The binder covers a patch of helix and loop on a PRC-barrel domain-containing protein from Algoriphagus. A lysine sits at one side, an aspartate at the other, and a proline and aromatic rings lie between them. The binder is a nanobody, numbered sequentially along its chain rather than by an antibody scheme. Nothing here was measured: all structures and outcomes are computed predictions.

The target: MNTDYHFPISSSTTCHCTIKTARDEKVGKIKDLMIDTETGEVVYAVLAIDEGFLNMGTKLLALPWQAFHFHTQQHDVIIVNVDKEKLEKAPGFDEDNWPSGPQHEFIDDIHTYYGFERRLIKA

The starting nanobody, our first running best: QVQLQESGGGLVQAGGSLRLSCAASGSDGRILYMGWYRQAPGKQREFVAISFTSVINYAGSVKGRFTISRDNAKNTVYLQMNSLEPEDTAVYYCNVEENRTEYWGQGTQVTVSA

Predicted complex (target, then binder):
Amino acid sequence: MNTDYHFPISSSTTCHCTIKTARDEKVGKIKDLMIDTETGEVVYAVLAIDEGFLNMGTKLLALPWQAFHFHTQQHDVIIVNVDKEKLEKAPGFDEDNWPSGPQHEFIDDIHTYYGFERRLIKA
Amino acid sequence: QVQLQESGGGLVQAGGSLRLSCAASGSDGRILYMGWYRQAPGKQREFVAISFTSVINYAGSVKGRFTISRDNAKNTVYLQMNSLEPEDTAVYYCNVEENRTEYWGQGTQVTVSA
Repeated sequence: MNTDYHFPISSSTTCHCTIKTARDEKVGKIKDLMIDTETGEVVYAVLAIDEGFLNMGTKLLALPWQAFHFHTQQHDVIIVNVDKEKLEKAPGFDEDNWPSGPQHEFIDDIHTYYGFERRLIKA
Repeated sequence: QVQLQESGGGLVQAGGSLRLSCAASGSDGRILYMGWYRQAPGKQREFVAISFTSVINYAGSVKGRFTISRDNAKNTVYLQMNSLEPEDTAVYYCNVEENRTEYWGQGTQVTVSA
């Protein structure tokens, strides 16, 4: 049995995976990965929510990479370990109004909201 | 402990406007977000609007009609509600997170008559 969950994956493959909750509810797809230009790390993933899944206006959600993990049996599925209610009020943005610049406050809000430590960023 | 006090509710005719306020007292740290939920009789509490430091989110049913704003110096959040409809009738609750703890107000009644 493989106990090492570490492997490379292309951003194209990641964005084609179906995103589901731990309750097997289809959420949507990862639309994009935001990469730190200095470190190469994924700062956050941009999650596009399927129409009708949440009671919210059209928007994209930003989640730290640590919120996702690959399904152990279905290799085209990524699990987002976040409740539907937590996603409904999560930090997000409209498709035509993406965050710009260094985004320090936005990234801090995301990581504080989900309770993960910020990914390492080389000074 | 954070304490929340909502105000500004009341009775209004359809098409009218109301402005809700929620003041947070007892804060000793960073308030991550301040926002609004509502609960109509016989329904589950539903999200209305939320203000983080740099972003604002709205429920689809209120986008374009409601505007949330936040005065960080006063730890106060406002909800400007325009073009009100009878379906907006509910108890409106203030919701705040500080130091990974969620706080809820007691609610303020909004009633929109036809």

In the binder's CDR2, Phe52 rests against the target's Ala90, Pro91, Asp109 and Tyr113, while Tyr58 forms a backbone hydrogen bond with target Gly57. Does Phe52→Leu/Tyr58→Val make the binder less effective? Yes, predicted binding is weaker, with no reliable placement on the target. Two aromatic rings go at once, so neither mutation can be singled out.

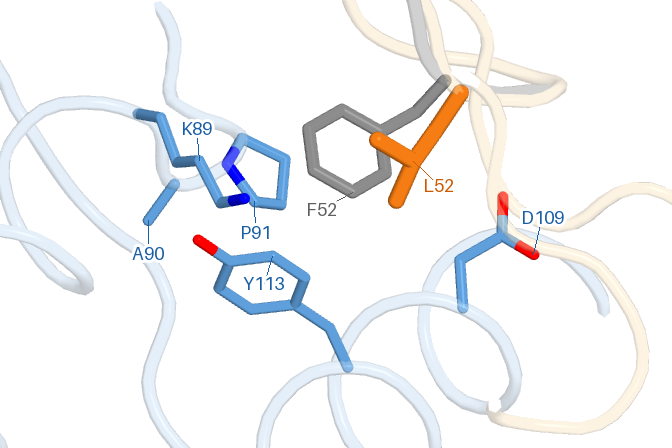
Phe52→Leu near Pro91 and Tyr113, with the old side chain gray, the new one orange and target residues blue. Dashes in these pictures mark polar contacts in a single prediction; the text follows the consensus of the predictions, so the two can differ.

Tyr33 in CDR1 hydrogen-bonds to the target's Lys89 and leans on it and Tyr113. Ser54 in CDR2 only grazes Glu105, Phe106 and Asp109. Does Tyr33→Pro/Ser54→Pro improve the fit? No, modelled binding is far worse, and the docking is uncertain. Losing the ring may hurt, and prolines could distort both loops.

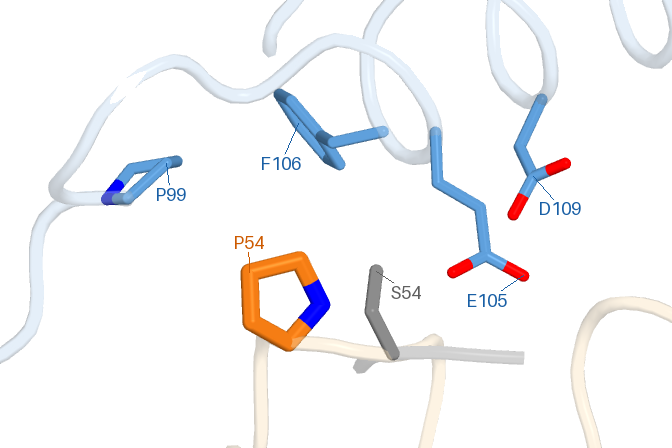
Ser54→Pro beside target Glu105, Phe106 and Asp109.

The binder's Asn57 hydrogen-bonds to the backbone of target Ala90, and Tyr58 to that of Gly57. What affinity change is expected for Asn57→Asp/Tyr58→Leu? A decrease, with no convincing complex. Aspartate lacks asparagine's donor group, so it would probably be a poor partner for a backbone carbonyl.

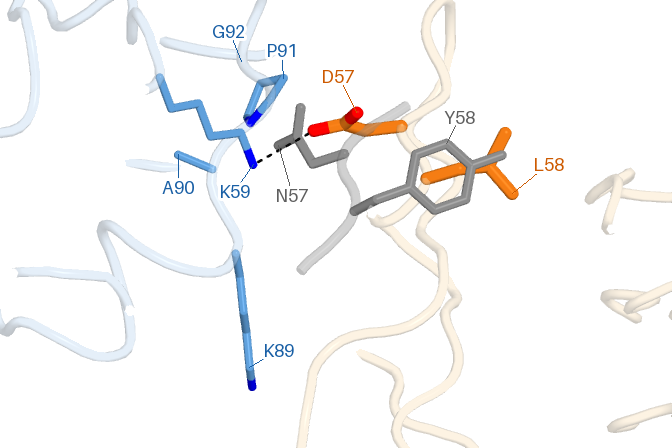
Asn57→Asp/Tyr58→Leu with target Lys89, Ala90 and Pro91.

Thr53 in CDR2 touches the target's Glu105 and hydrogen-bonds to Asp109 through both backbone and side chain. Asn57 still holds Ala90. Does Thr53→Tyr/Asn57→Asp weaken the binder? Yes, the predicted loss is large, and the binder finds no clear position. A bulky ring may crowd the target's helix, adding to any cost of the aspartate.

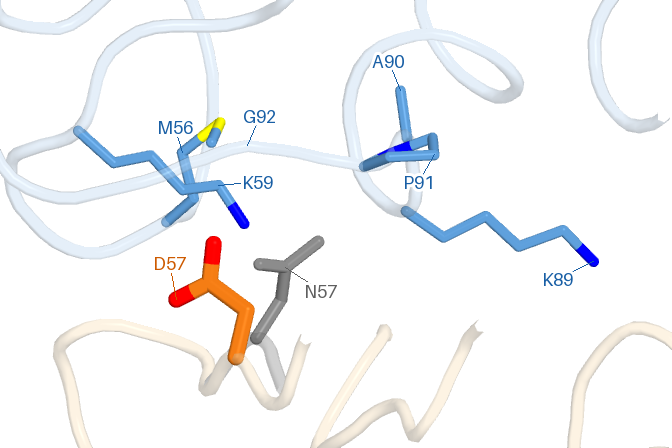
Asn57→Asp, laid onto the earlier design's pose, near target Ala90 and Gly92.

Back to Tyr33, against the target's Lys89 and Tyr113, and lightly engaged Ser54. Does Tyr33→Gln/Ser54→Arg make a better match? No, computed binding falls sharply, leaving the arrangement unresolved. Glutamine can hydrogen-bond, but probably cannot replace the ring's broad surface.

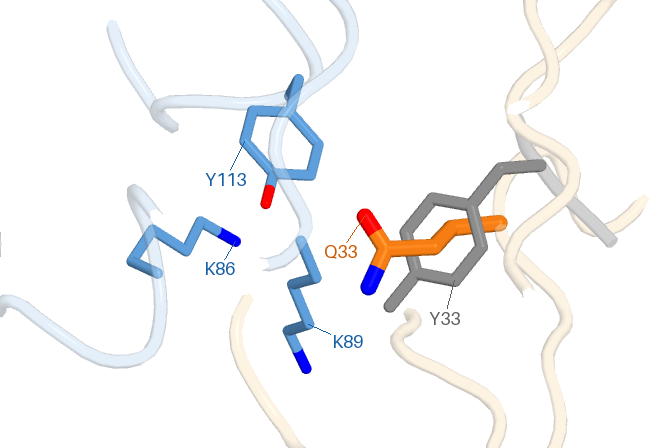
Tyr33→Gln beside target Lys89 and Tyr113.

In CDR2, Val55 sits against the target's Pro91 and Phe106, and Ala59 skims the loop from Asn55 to Gly57. What should Val55→Ala/Ala59→Pro do to affinity? Nothing to speak of is predicted, and the running best stays. Ala55 keeps Phe106 but loses Pro91, while Pro59 makes no lasting contact. Valine's extra carbons seem to contribute little.

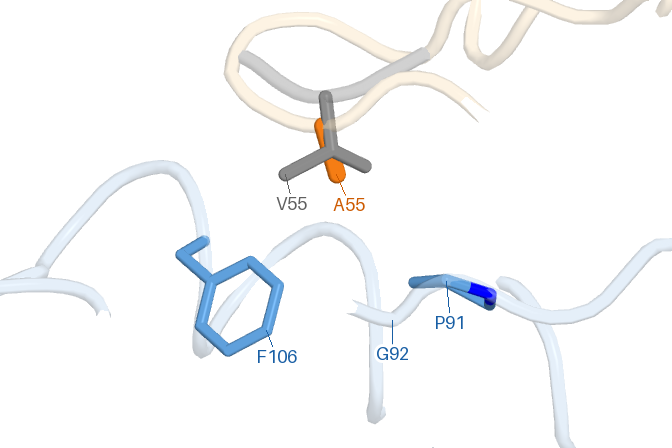
Val55→Ala with target Pro91, Gly92 and Phe106.

Thr53 engages the target's Glu105 and Asp109, whereas Ile56, also in CDR2, has no regular partner. Is Thr53→Ser/Ile56→Thr a less effective binder? No, it is predicted to be more effective, and becomes the running best. Ser53 keeps the hydrogen bonding to Asp109 but leaves Glu105, and Thr56 brushes Gly92. Trading an exposed, greasy side chain for a polar one may help, though the mutations share the credit.

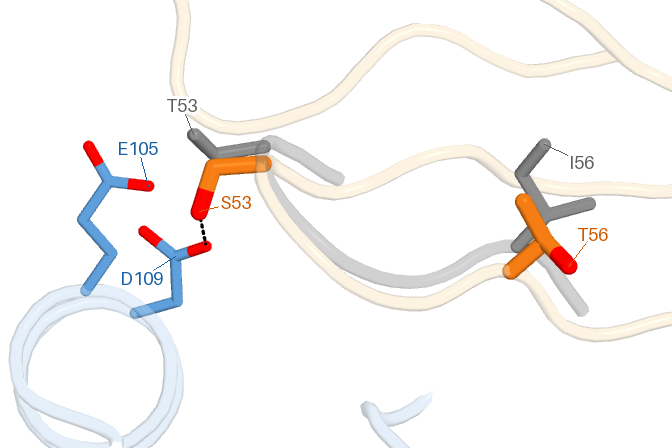
Thr53→Ser/Ile56→Thr with target Glu105 and Asp109.

The new Thr56 just reaches target Gly92, and Thr101 in CDR3 has no consistent contact. Does Thr56→Pro/Thr101→Ile improve complementarity? No, modelled binding worsens. Neither new residue engages the target. The binder's Arg30 gains a salt bridge to Glu105, but Val55 leaves Phe106 and Ser53 loses its backbone bond to Asp109. Proline may be bending CDR2 out of shape.

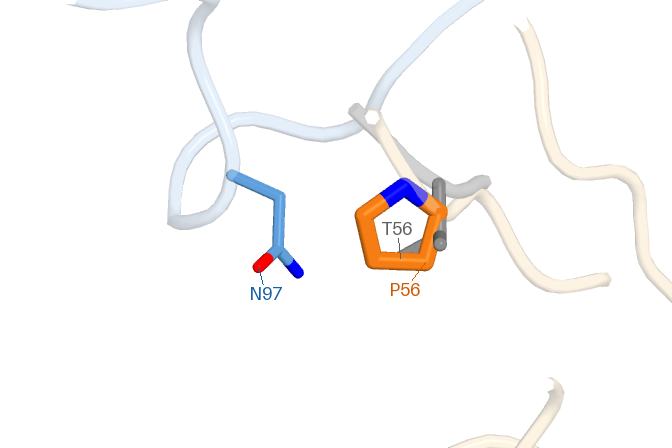
Thr56→Pro near target Asn97, with the old binder laid onto the new pose.

Leu32 in CDR1 nestles against the target's Asp109, Thr112 and Tyr113, and Val55 against Pro91 and Phe106. What is the expected affinity change for Leu32→Lys/Val55→Thr? A large decrease, with no dependable binding mode. Both mutations put polar groups into packed positions, which probably makes them costlier to bury.

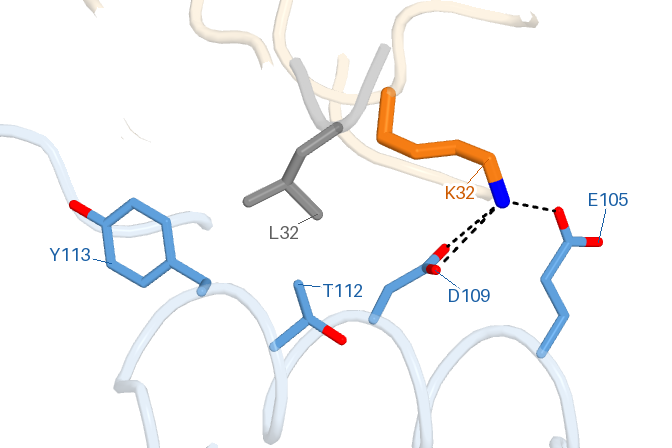
Leu32→Lys with target Asp109, Thr112 and Tyr113.

Ile50 in CDR2 lies along the target's Lys89, and Thr56 grazes Gly92. Does Ile50→Leu/Thr56→Leu reduce binding? Yes, in the prediction. Both leucines keep their predecessors' contacts, and Asn57 gains a hydrogen bond to the backbone of Gly92, while Ser53 loses its backbone bond to Asp109. These small shifts don't clearly explain the drop.

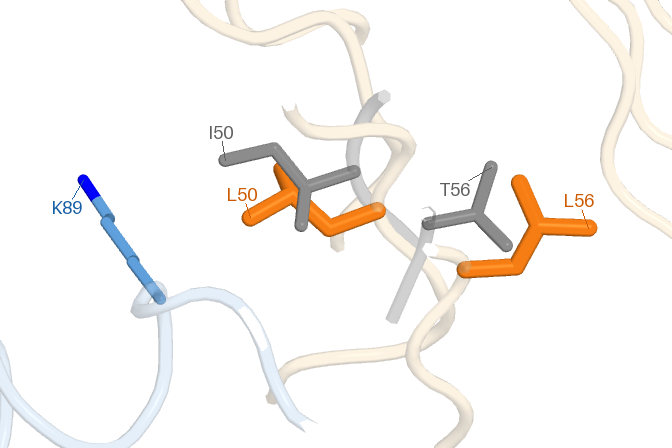
Ile50→Leu/Thr56→Leu with target Lys89.

Tyr33 bridges the target's Lys89 and Tyr113, while Ser53 hydrogen-bonds to Asp109. Does Tyr33→Val/Ser53→Asn tighten the interface? No, predicted binding is much poorer, and the placement is doubtful. Proline, glutamine and valine at position 33 have all accompanied large losses, which suggests the ring matters, although each came with another mutation.

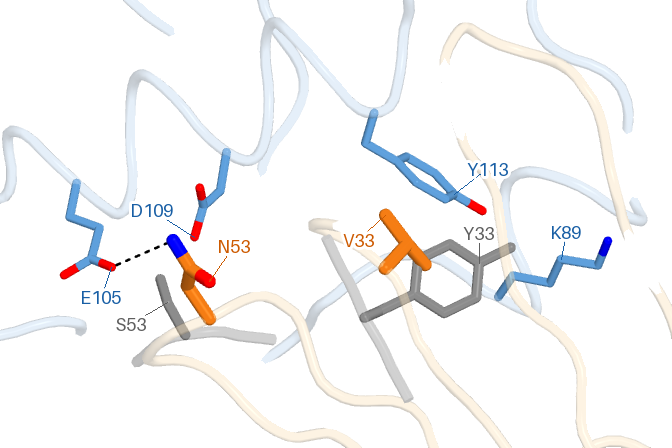
Tyr33→Val/Ser53→Asn with target Lys89, Asp109 and Tyr113.

Leu32 covers the target's Asp109, Thr112 and Tyr113, while Tyr58 now only skims Met56. How is affinity expected to change with Leu32→Lys/Tyr58→Trp? It drops steeply, and no trustworthy complex emerges. Lys32 is common to this mutant and the earlier one with Thr55, hinting that the site prefers a nonpolar side chain despite the nearby aspartate.

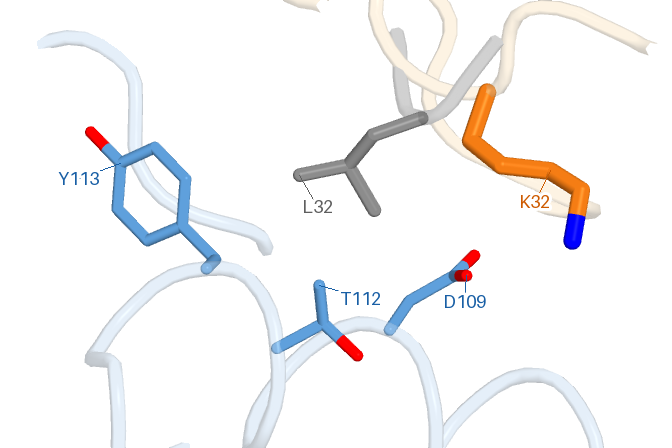
Leu32→Lys, laid onto the earlier design's pose, beside target Asp109, Thr112 and Tyr113.

Ser54 lightly touches the target's Phe106 and Asp109, and Asn57 bonds to Ala90. Does Ser54→Arg/Asn57→Arg make the binder less effective? Yes, modelled binding declines. Arg54 hydrogen-bonds to the backbone of target Ser100, and Arg57 keeps Ala90 while reaching Met56, Thr58 and Gly92. Arg30 pairs with Glu105, and Ser53 trades its backbone bond to Asp109 for packing there and on Phe106. The added contacts may not repay the cost of confining long, charged side chains.

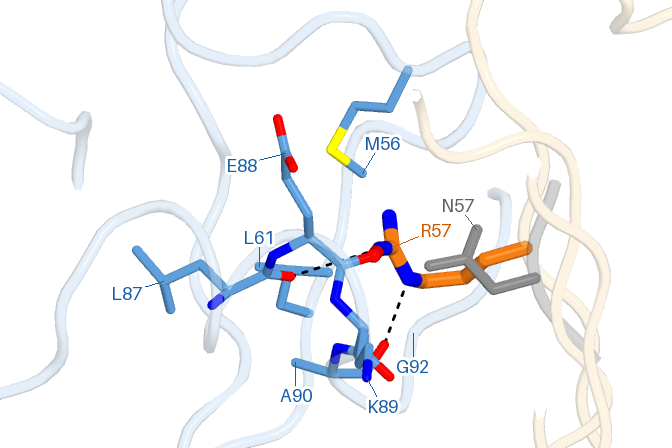
Asn57→Arg among target Met56, Ala90 and Gly92.

Phe52 spans the target's Ala90, Pro91, Asp109 and Tyr113, with Tyr58 at the edge by Met56. Does Phe52→Met/Tyr58→Leu improve complementarity? No, computed binding is about the same, and the mutations are set aside. Met52 exchanges Ala90 for Ile110, Leu58 and Thr56 form backbone bonds with Gly57 and Gly92 respectively, and Ser53 loses its own to Asp109. Position 52 apparently doesn't need a ring.

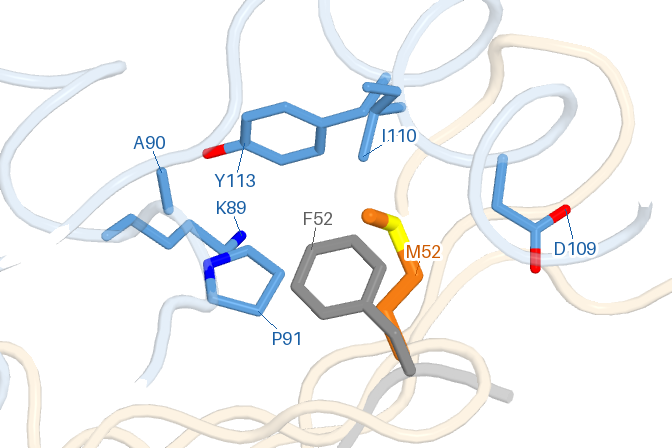
Phe52→Met with target Pro91, Asp109, Ile110 and Tyr113.

Glu102 in CDR3 forms a salt bridge with the target's Lys89, and Ser54 brushes Phe106 and Asp109. What affinity change is expected for Ser54→Gly/Glu102→Leu? A large decrease, with the binder's position left uncertain. Leucine cannot balance the lysine's charge, and glycine may loosen CDR2.

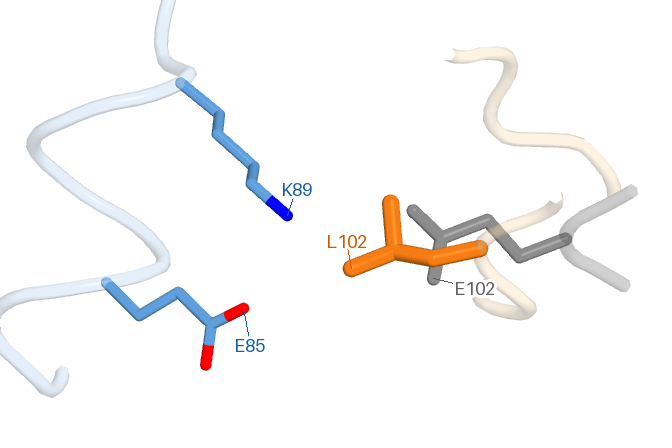
Glu102→Leu near target Glu85 and Lys89.

Phe52 and Val55 share the target's Pro91, with the former also touching Tyr113 and the latter Phe106. Does Phe52→Leu/Val55→Leu weaken the binder? No, predicted binding strengthens, making this the running best. Leu52 keeps Pro91 and Tyr113, while Leu55 extends to Gly92 and Phe93. Ile50 moves from Lys89 to Pro91, and Thr56 forms a backbone bond with Gly92, although Tyr33's bond to Lys89 and Ser53's backbone bond to Asp109 disappear. The leucines seem to fit this nonpolar patch better as a pair. Leu52 fared worse alongside Val58 in the starting design, so context appears to matter.

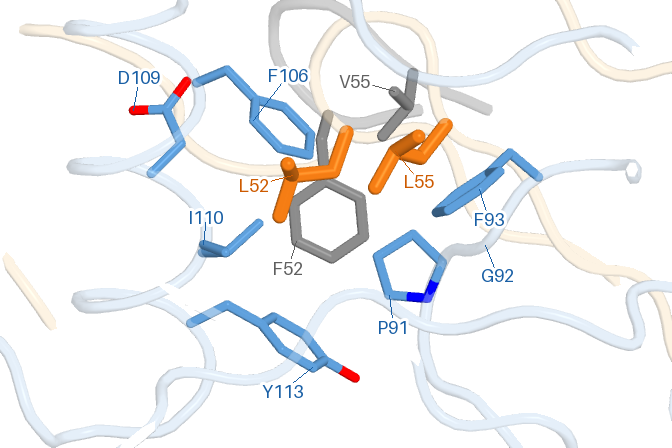
Phe52→Leu/Val55→Leu with target Pro91, Phe93, Phe106 and Tyr113.

Leu55 now lies on the target's Pro91, Gly92, Phe93 and Phe106, with Thr56 bonded to Gly92. Does Leu55→Trp/Thr56→Trp improve the fit? No, modelled binding is far worse. Trp56 keeps the backbone bond, and Trp55 reaches Asn97, Trp98 and Pro99 but abandons Pro91 and Gly92. The rings are probably too large to sit snugly here.

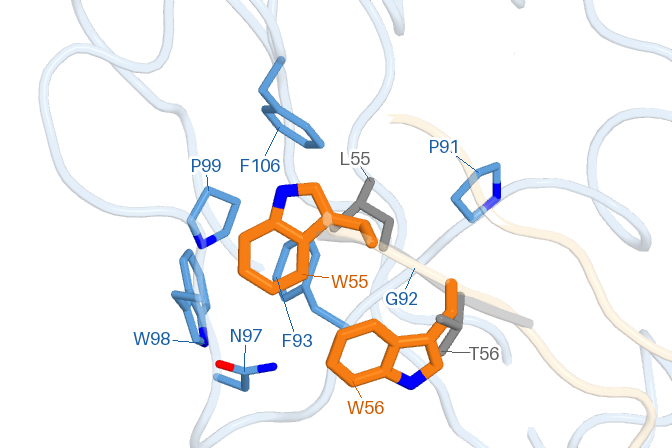
Leu55→Trp/Thr56→Trp with target Pro91, Phe93, Trp98 and Phe106.

The overall best carries Phe52→Leu/Thr53→Ser/Val55→Leu/Ile56→Thr. It is predicted to bind far better than the start, though confidence in its interface is only moderate.

Its sequence: QVQLQESGGGLVQAGGSLRLSCAASGSDGRILYMGWYRQAPGKQREFVAISLSSLTNYAGSVKGRFTISRDNAKNTVYLQMNSLEPEDTAVYYCNVEENRTEYWGQGTQVTVSA

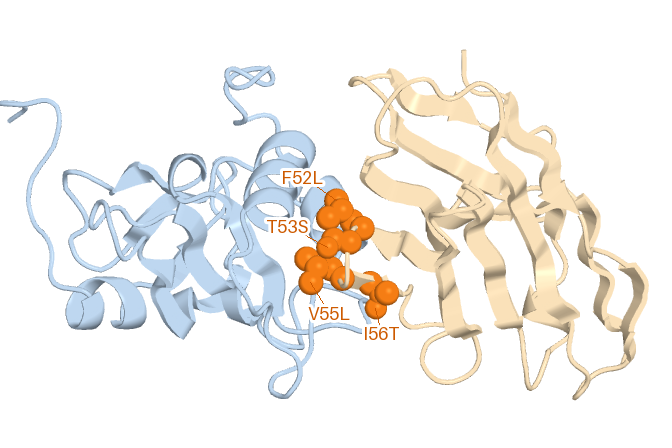
The final complex, with the target pale blue, the binder pale orange and side chains that differ from the start as orange spheres.

The predictions favor medium-sized nonpolar side chains at binder positions 50, 52 and 55, covering the target's Pro91, Phe93, Phe106 and Tyr113. Leu32 and Tyr33 complete the cover of Tyr113, and framework Phe47 rests on Lys89. Around this core, they favor Arg30 paired with Asp109, Asn57 hydrogen-bonded to the backbone of Glu88 and Ala90, and small polar residues at 53 and 56, the latter bonding to Gly92 through its backbone. Glu102 looks worth keeping, although its salt bridge is not among the final contacts.

Since every mutation came in a pair, the warnings are tentative. The predictions disfavor lysine at 32, losing the ring at 33, charge at 57, prolines at 33, 54 or 56, and large rings at 53, 55 or 56. On this surface, a close fit appears to count for more than extra contacts.